User: The target is a Glyoxalase/Bleomycin resistance-like N-terminal domain-containing protein from Pseudomonadota: MTRMIFVNMPVTDLGASMAFYQALGFENNPTFTDETAACMVWSETISVMLLTHDKWRTFTSRPIPPATPVR
The starting antibody Fv is: VH: EVQLVESGGGLVKPGGSLRLSCAASGFTFSDHRMHWVRQAPGKGLEWVSSIGPDGSTIYYADSVKGRFTISRDNSGNSLFLQMNSLRVEDTAVYYCARLVEIEFGGFLNSVLANWGQGTLVTVSS VL: QSVLTQTPSASGTPGQRVTISCSGSRSNIKSLSIYWFQQFPGAAPQLLIYRNDERPSGVPARFSGSKSDTSASLAISGLRSEDEAHYYCAAYDHSIKGYVFGGGTKVTVL

This is the structural model for those sequences.
Amino acid sequence: MTRMIFVNMPVTDLGASMAFYQALGFENNPTFTDETAACMVWSETISVMLLTHDKWRTFTSRPIPPATPVR
Amino acid sequence: EVQLVESGGGLVKPGGSLRLSCAASGFTFSDHRMHWVRQAPGKGLEWVSSIGPDGSTIYYADSVKGRFTISRDNSGNSLFLQMNSLRVEDTAVYYCARLVEIEFGGFLNSVLANWGQGTLVTVSS
Amino acid sequence: QSVLTQTPSASGTPGQRVTISCSGSRSNIKSLSIYWFQQFPGAAPQLLIYRNDERPSGVPARFSGSKSDTSASLAISGLRSEDEAHYYCAAYDHSIKGYVFGGGTKVTVL
């Protein structure tokens, strides 16, 4: 049966990263997009969740990688 | 119970300064992004500024950039807004608001769910 | 200039259904997640709807939200005198990194 993949990615600038993924062909799903997270859909089964660093820290105790662009 | 209490409003002349405070209780203050939202008398709501949980990641509305400074003291559970070079159009009730996570359908949604009762700032000559 | 436009007022008699609309200016409202706030005179705004149509705990089921490609709506069924308030739609705008609010709709119960 159809399986879903949601890849969580911390980003420094949520709006800029949304624009980047949109230019690559992803579509924003506004229902799961808010101040701290943006859902970017590639296909029915593949989506990327872009998360602010604040939101990301709620899922992990490890530091966000510094000074490197987050995809 | 969650409480947000604004203070520091008052009457000030154009060009003056005022410092607003928001005292927080009933939740872990340092876990939440905080916002200032204002409402001019008889008018709608206008977002002013926000600050991240650790005091970083600060944003301002264009109308207040360079004049207003948001800050927080996590050990004292307090949010602040320093307002300089005040103008008549800054006259408003100023609310502090808490960004809250609400779980629904297995997803966390960030919403402005808790608001204080506001403090009135009047800028008049 | 507001990104979100609301009509300034709406009215109804007790028991009626009142619908409040919120539309985007040039931006496609389709790409926004809409919040609704209720504000009684002299009080702070209160969250009424988030994620277009979800009610937080404690909000009566007679309040319902919906969104199409061109507009968002708040409906109040079984209108009651205590529903007389201002209602604001809102969204987070990632380009300004802040919230935008509609101009508000005053609901009057006749």
How does it sit?

Model: All structures and binding verdicts here come from computation, not experiment. Numbering is sequential along each chain; H: and L: mark the antibody's heavy and light chains, and target residues have no prefix.

The Fv covers the target loop from Pro30 to Thr36. Glu35 forms a salt bridge with H:Arg33, hydrogen-bonds to H:His35 and L:Tyr99, and lies against H:Leu99 and L:Tyr92. Around it, H:Phe107 meets Phe32, H:Glu101 pairs with Lys55, and L:Lys97 with Asp13.

User: The first trial is H:D54N/L:S31A/L:Y35I. H:Asp54 pairs with Arg57 but sits near the target's own Asp54. L:Ser31 grazes Asn28 and Pro30, and L:Tyr35 grazes Asp34. What happens?

Model: It is predicted to bind far worse, with no reliable placement. Neutral asparagine would remove a repulsion but also the salt bridge, though any of the three substitutions could be responsible.

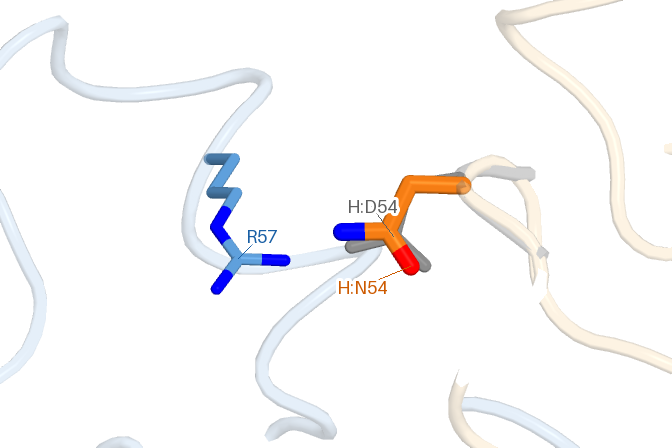
H:D54N overlaid on the earlier pose near Arg57, with the old side chain gray, the new one orange and target residues blue. Only one of the repeated predictions is pictured each time, with dashes for its possible hydrogen bonds; the text counts only contacts that most of the models share.

User: And H:S110M/L:L32F/L:Y99F? H:Ser110 hydrogen-bonds to Thr36 and, through its backbone, Asp34. L:Leu32 brushes Pro30, and L:Tyr99 bonds to Glu35.

Model: This is expected to hurt, and the pose is uncertain. Phenylalanine lacks the hydroxyl that binds Glu35, and methionine may crowd the loop.

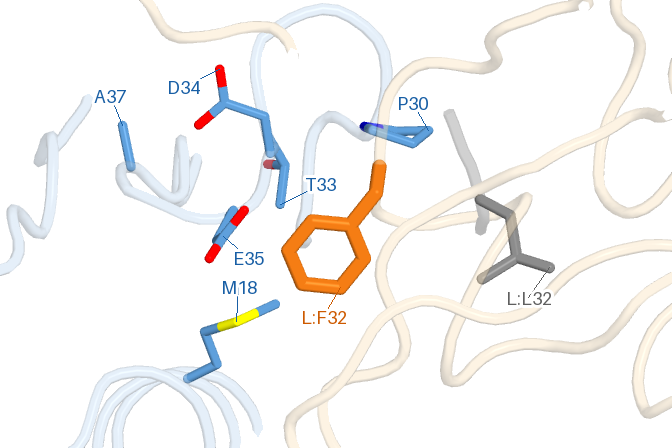
L:L32F overlaid on the earlier pose near Pro30, Thr33 and Asp34.

User: What about H:H35Y/L:Y92V, where both original residues touch Glu35?

Model: By the model, it is much less likely to bind. No dependable pose emerges; enlarging one wall of the Glu35 pocket while shrinking another plausibly spoils the fit.

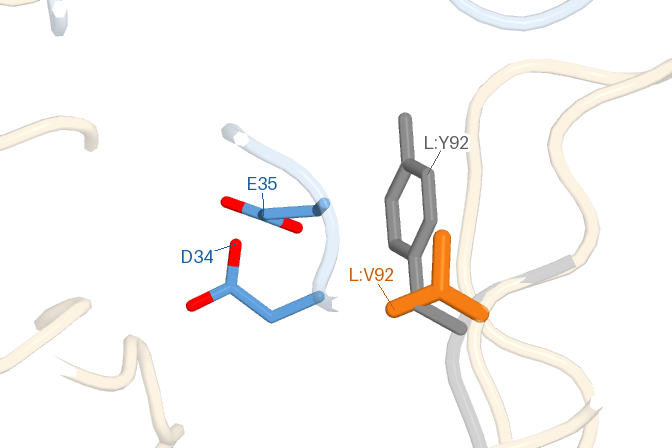
L:Y92V beside Asp34 and Glu35.

User: Consider H:P53Q/H:L108T/H:N109M. H:Pro53 rests on Asp54, H:Leu108 lies against Lys55 with a backbone hydrogen bond, and H:Asn109 skims Asp34.

Model: The variant is predicted to bind better and becomes the current lead. H:Gln53 still rests on Asp54, H:Thr108 hydrogen-bonds to Lys55, and H:Met109 covers Phe32 and Asp34. A polar partner for lysine and fuller packing on the loop may both contribute.

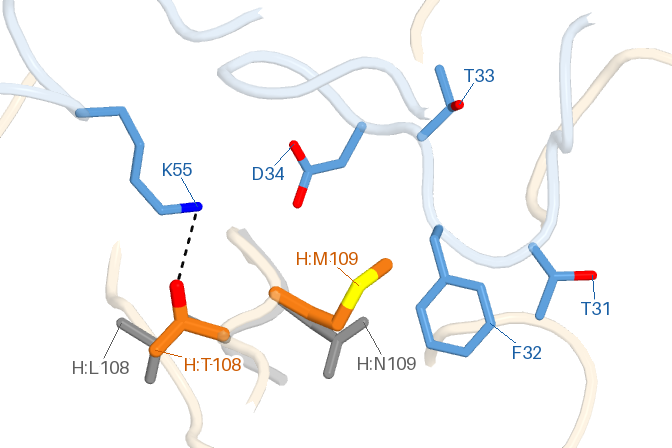
H:L108T/H:N109M with Phe32, Asp34 and Lys55.

User: How does H:G105R/L:S33N fare? H:Gly105 has no lasting contact, and L:Ser33 lightly touches Pro30, Thr31 and Thr33.

Model: The pair is expected to hurt. H:Arg105 finds no steady partner, while L:Asn33 bonds to the Thr33 backbone and H:Glu103 gains a salt bridge with Arg62. These gains leave the decline unexplained.

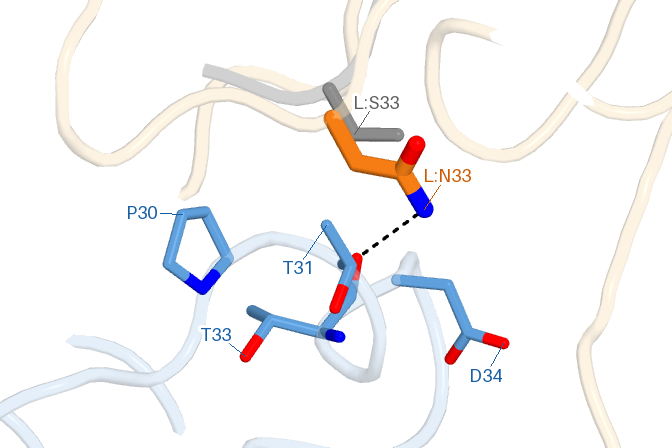
L:S33N near Pro30, Thr31 and Thr33.

User: Take H:M109V/L:K30R/L:H94D. H:Met109 covers Phe32 and Asp34, and L:Lys30 grazes Pro30. L:His94 lies on Leu14 and Met18 and bonds to the Asp34 backbone.

Model: Binding is far less likely, by the model, which cannot settle on a pose. Aspartate probably suits neither the hydrophobic patch nor the nearby acids, and valine has less reach than methionine.

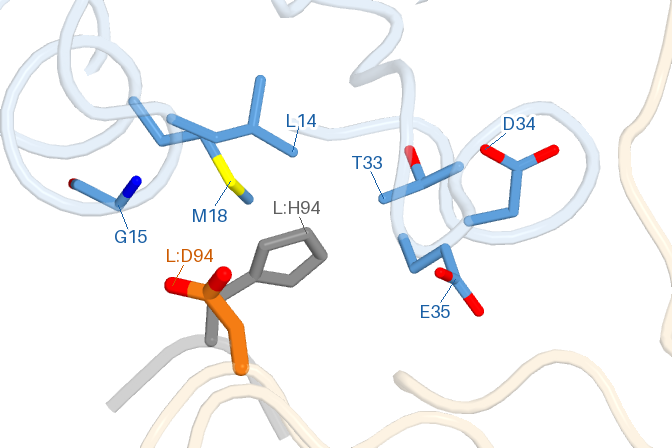
L:H94D with Leu14, Met18, Asp34 and Glu35.

User: What of H:T108D/L:K30I/L:Y92H? These residues bond to Lys55, brush Pro30 and flank Glu35, respectively.

Model: They are expected to hurt badly, leaving the placement unresolved. Aspartate could pair with Lys55, but Asp34 and Glu35 may repel it. The Glu35 pocket also changes, so the cause is unclear.

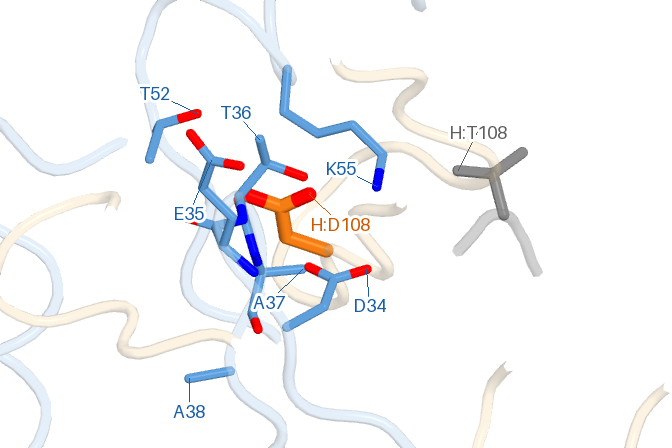
H:T108D overlaid on the earlier pose near Asp34, Glu35 and Lys55.

User: And H:L99A/H:S110T/L:S33A? H:Leu99 lines the Glu35 pocket, H:Ser110 bonds to Asp34 and Thr36, and L:Ser33 skims the loop.

Model: The model makes binding much less likely and offers no trustworthy pose. Alanine may leave a gap beside Glu35, while threonine's branch may crowd position H:110.

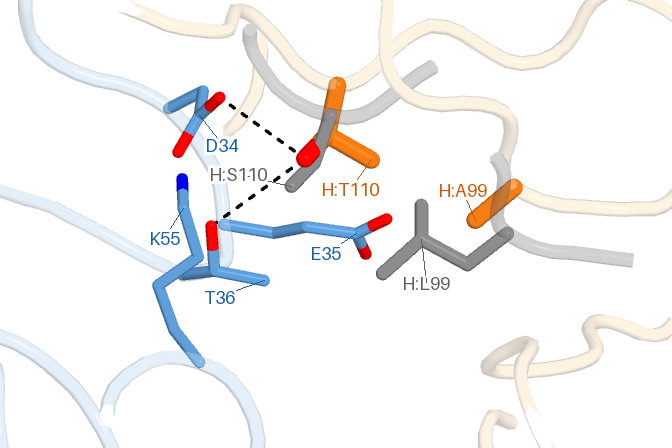
H:S110T/H:L99A around Asp34, Glu35 and Thr36.

User: Now H:M109D/L:R51L. H:Met109 sits on Phe32 and Asp34, and L:Arg51 on Thr31 and Phe32.

Model: This pair is predicted to bind far worse, without a settled pose. It would place a negative charge by Asp34 and remove a nearby positive one, probably a poor match for an acidic loop.

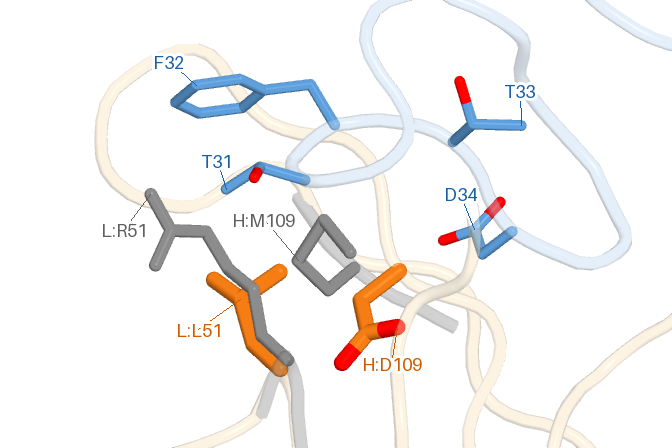
H:M109D/L:R51L overlaid on the earlier pose near Thr31, Phe32 and Asp34.

User: What does H:L99R/H:T108A do to the residues touching Glu35 and Lys55, respectively?

Model: It is expected to hurt greatly, and the binding position is unclear. Arginine complements glutamate in charge but may not fit a pocket already served by H:Arg33. Alanine also gives up threonine's hydroxyl.

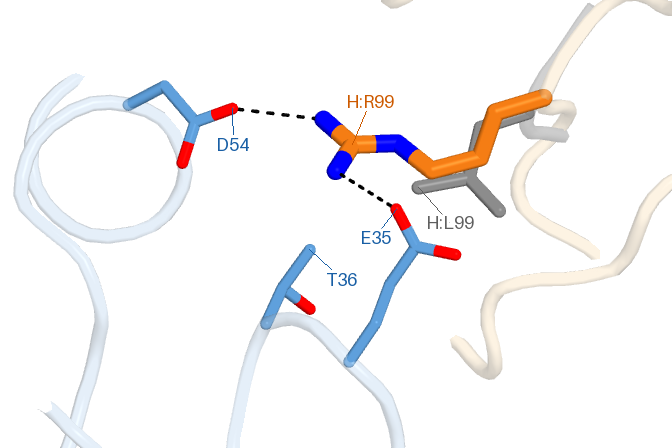
H:L99R near Glu35, Thr36 and Asp54.

User: How about L:S33L/L:Y92L? The serine skims Pro30, Thr31 and Thr33, and the tyrosine lies against Glu35.

Model: Much worse binding is predicted, with no firm pose. Valine, histidine and leucine at L:92 all appear in poorer variants, suggesting that tyrosine's large ring matters, although none is tested alone.

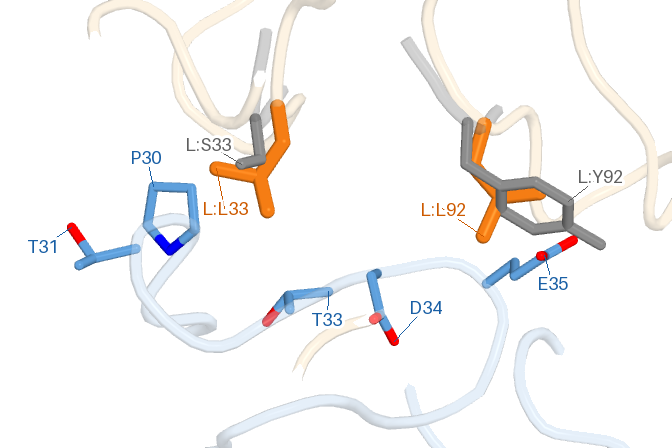
L:S33L/L:Y92L along Pro30, Thr31, Thr33 and Glu35.

User: Then H:T108I/L:K30I/L:Y99V? H:Thr108 bonds to Lys55, L:Lys30 grazes Pro30, and L:Tyr99 both bonds to and rests on Glu35.

Model: This variant is far less likely to bind, by the model, and cannot be placed reliably. Losing two hydroxyls that serve charged target residues is a plausible reason.

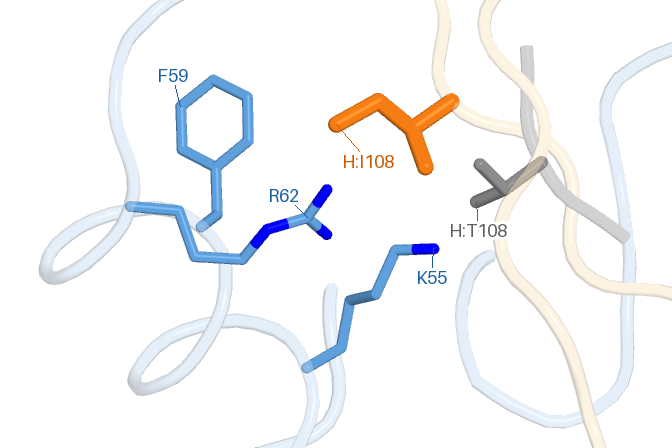
H:T108I near Lys55, Phe59 and Arg62.

User: What about H:M109Y/H:S110A? The methionine covers Phe32 and Asp34, and the serine bonds to Asp34 and Thr36.

Model: These substitutions are expected to help, and the variant becomes the current lead. H:Tyr109 lies on Thr33 and Asp34 and hydrogen-bonds to the Thr33 backbone. H:Ala110 keeps the backbone bond to Asp34 and nestles against it. This closer fit apparently outweighs losing the serine's Thr36 bond and the H:Arg33 salt bridge to Asp54.

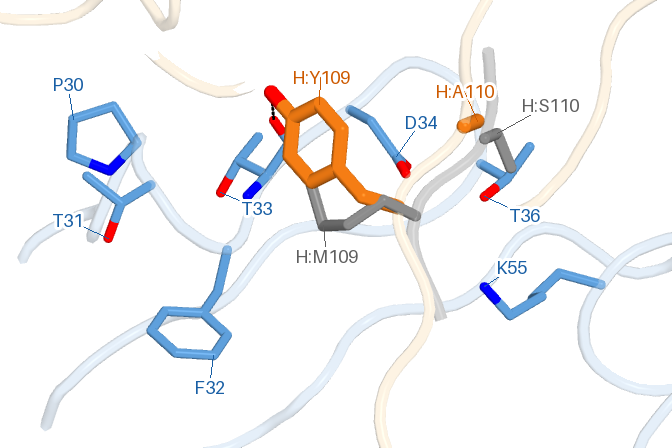
H:M109Y/H:S110A with Phe32, Thr33, Asp34 and Thr36.

User: And H:G52S/H:V111A? H:Gly52 just reaches Asp54, and H:Val111 has no persistent contact.

Model: Better binding is predicted, making this the current lead. Neither new residue touches the target steadily, so the effect is probably indirect. H:Arg33 regains its Asp54 salt bridge and settles against Glu35 and Thr36, and the like charges of H:Asp54 and the target's Asp54 separate. H:Gln53 loses a backbone bond to Asp54, and H:Glu101 its packing on Lys55.

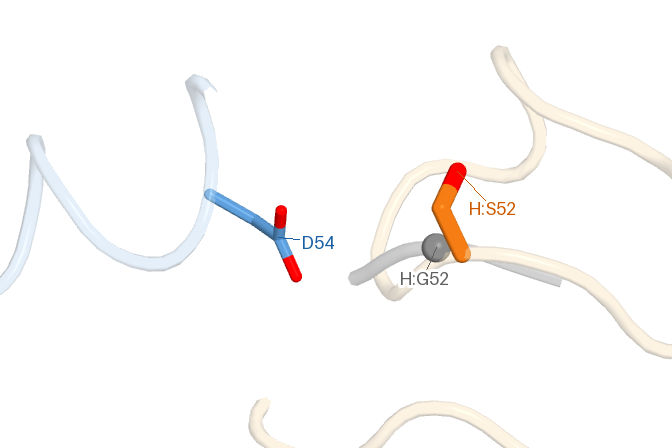
H:G52S near the target's Asp54.

User: Consider H:T108S/L:S31G/L:Y35I. H:Thr108 bonds to Lys55, L:Ser31 brushes Asn28 and Pro30, and L:Tyr35 brushes Asp34.

Model: The set is expected to hurt considerably. H:Ser108 keeps the Lys55 bond and L:Gly31 the light contacts, but L:Ile35 loses touch. H:Tyr109 lets go of Thr33, and H:Gln53 loses its hydrogen bond to Asp54. L:Y35I appears in two much poorer variants, so that tyrosine may support the interface.

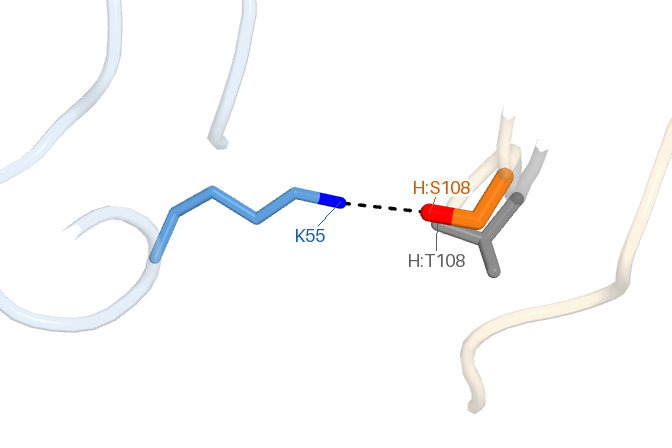
H:T108S beside Lys55.

User: What happens with H:T108L/L:L32Y? The threonine bonds to Lys55, and the leucine grazes Pro30.

Model: It is predicted to bind worse. L:Tyr32 reaches Thr33 and Asp34, and L:Ser33 gains contacts with Pro30 and Thr31, but H:Leu108 only skims Asp34 and Lys55. H:Arg33 loses its packing and H:Gln53 its Asp54 bond, while the two Asp54 residues approach again. The heavy chain's losses seem to outweigh the light chain's gains.

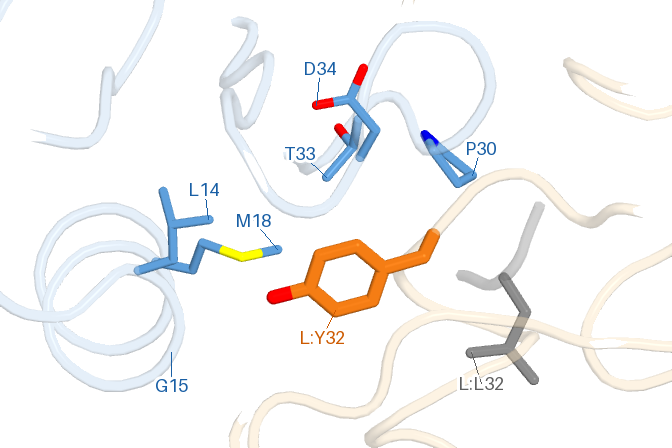
L:L32Y near Pro30, Thr33 and Asp34.

User: And H:T108L/L:H94Y? H:Thr108 bonds to Lys55, while L:His94 touches Leu14, Met18 and the Asp34 backbone.

Model: By the model, binding is much less likely. H:Leu108 again makes only glancing contact, and L:Tyr94 lies on Gly15 and Met18 without the Asp34 bond. Despite added packing elsewhere, H:Arg33 and H:Gln53 suffer the same losses as before. The steeper decline suggests that histidine suits L:94 better.

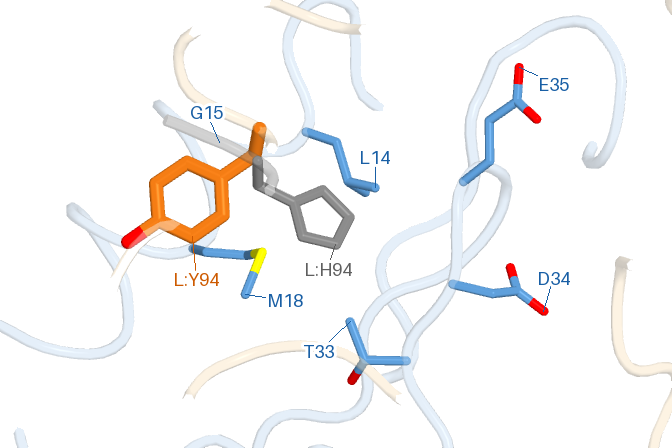
L:H94Y with Leu14, Gly15, Met18 and Asp34.

User: Which design is best overall, and what does this target want?

Model: The best carries H:G52S/H:P53Q/H:L108T/H:N109Y/H:S110A/H:V111A, with the light chain unchanged. It is predicted to bind far better than the start, with moderate confidence in its interface: VH: EVQLVESGGGLVKPGGSLRLSCAASGFTFSDHRMHWVRQAPGKGLEWVSSISQDGSTIYYADSVKGRFTISRDNSGNSLFLQMNSLRVEDTAVYYCARLVEIEFGGFTYAALANWGQGTLVTVSS VL: QSVLTQTPSASGTPGQRVTISCSGSRSNIKSLSIYWFQQFPGAAPQLLIYRNDERPSGVPARFSGSKSDTSASLAISGLRSEDEAHYYCAAYDHSIKGYVFGGGTKVTVL

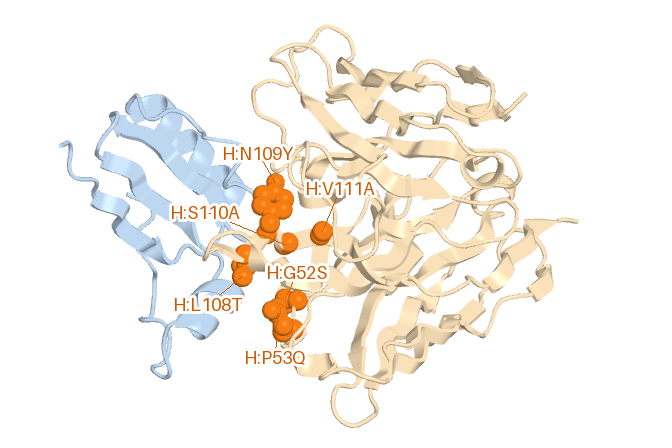
The final complex, with the target pale blue, the binder pale orange and side chains that differ from the start as orange spheres.

The predictions favor an intact pocket around Glu35: positive charge from H:Arg33, hydrogen bonds from H:His35 and L:Tyr99, and packing from H:Leu99 and L:Tyr92. Along the loop, they favor aromatic H:Phe104 and H:Phe107 on Phe32, L:Arg51 on Thr31, a ring with a hydrogen-bonding group at H:109, and a small residue at H:110. At the edges, the best design offers polar H:Thr108 and acidic H:Glu101 to Lys55, H:Gln53 to Asp54, and L:Lys97 to Asp13, with L:His94 spanning the hydrophobic patch and the Asp34 backbone.

They disfavor reshaping the Glu35 pocket, adding acids near Asp34, and trading hydrogen-bonding side chains at H:108 or L:99 for hydrophobic ones. Every trial changes several residues together, so each single-position preference remains an inference.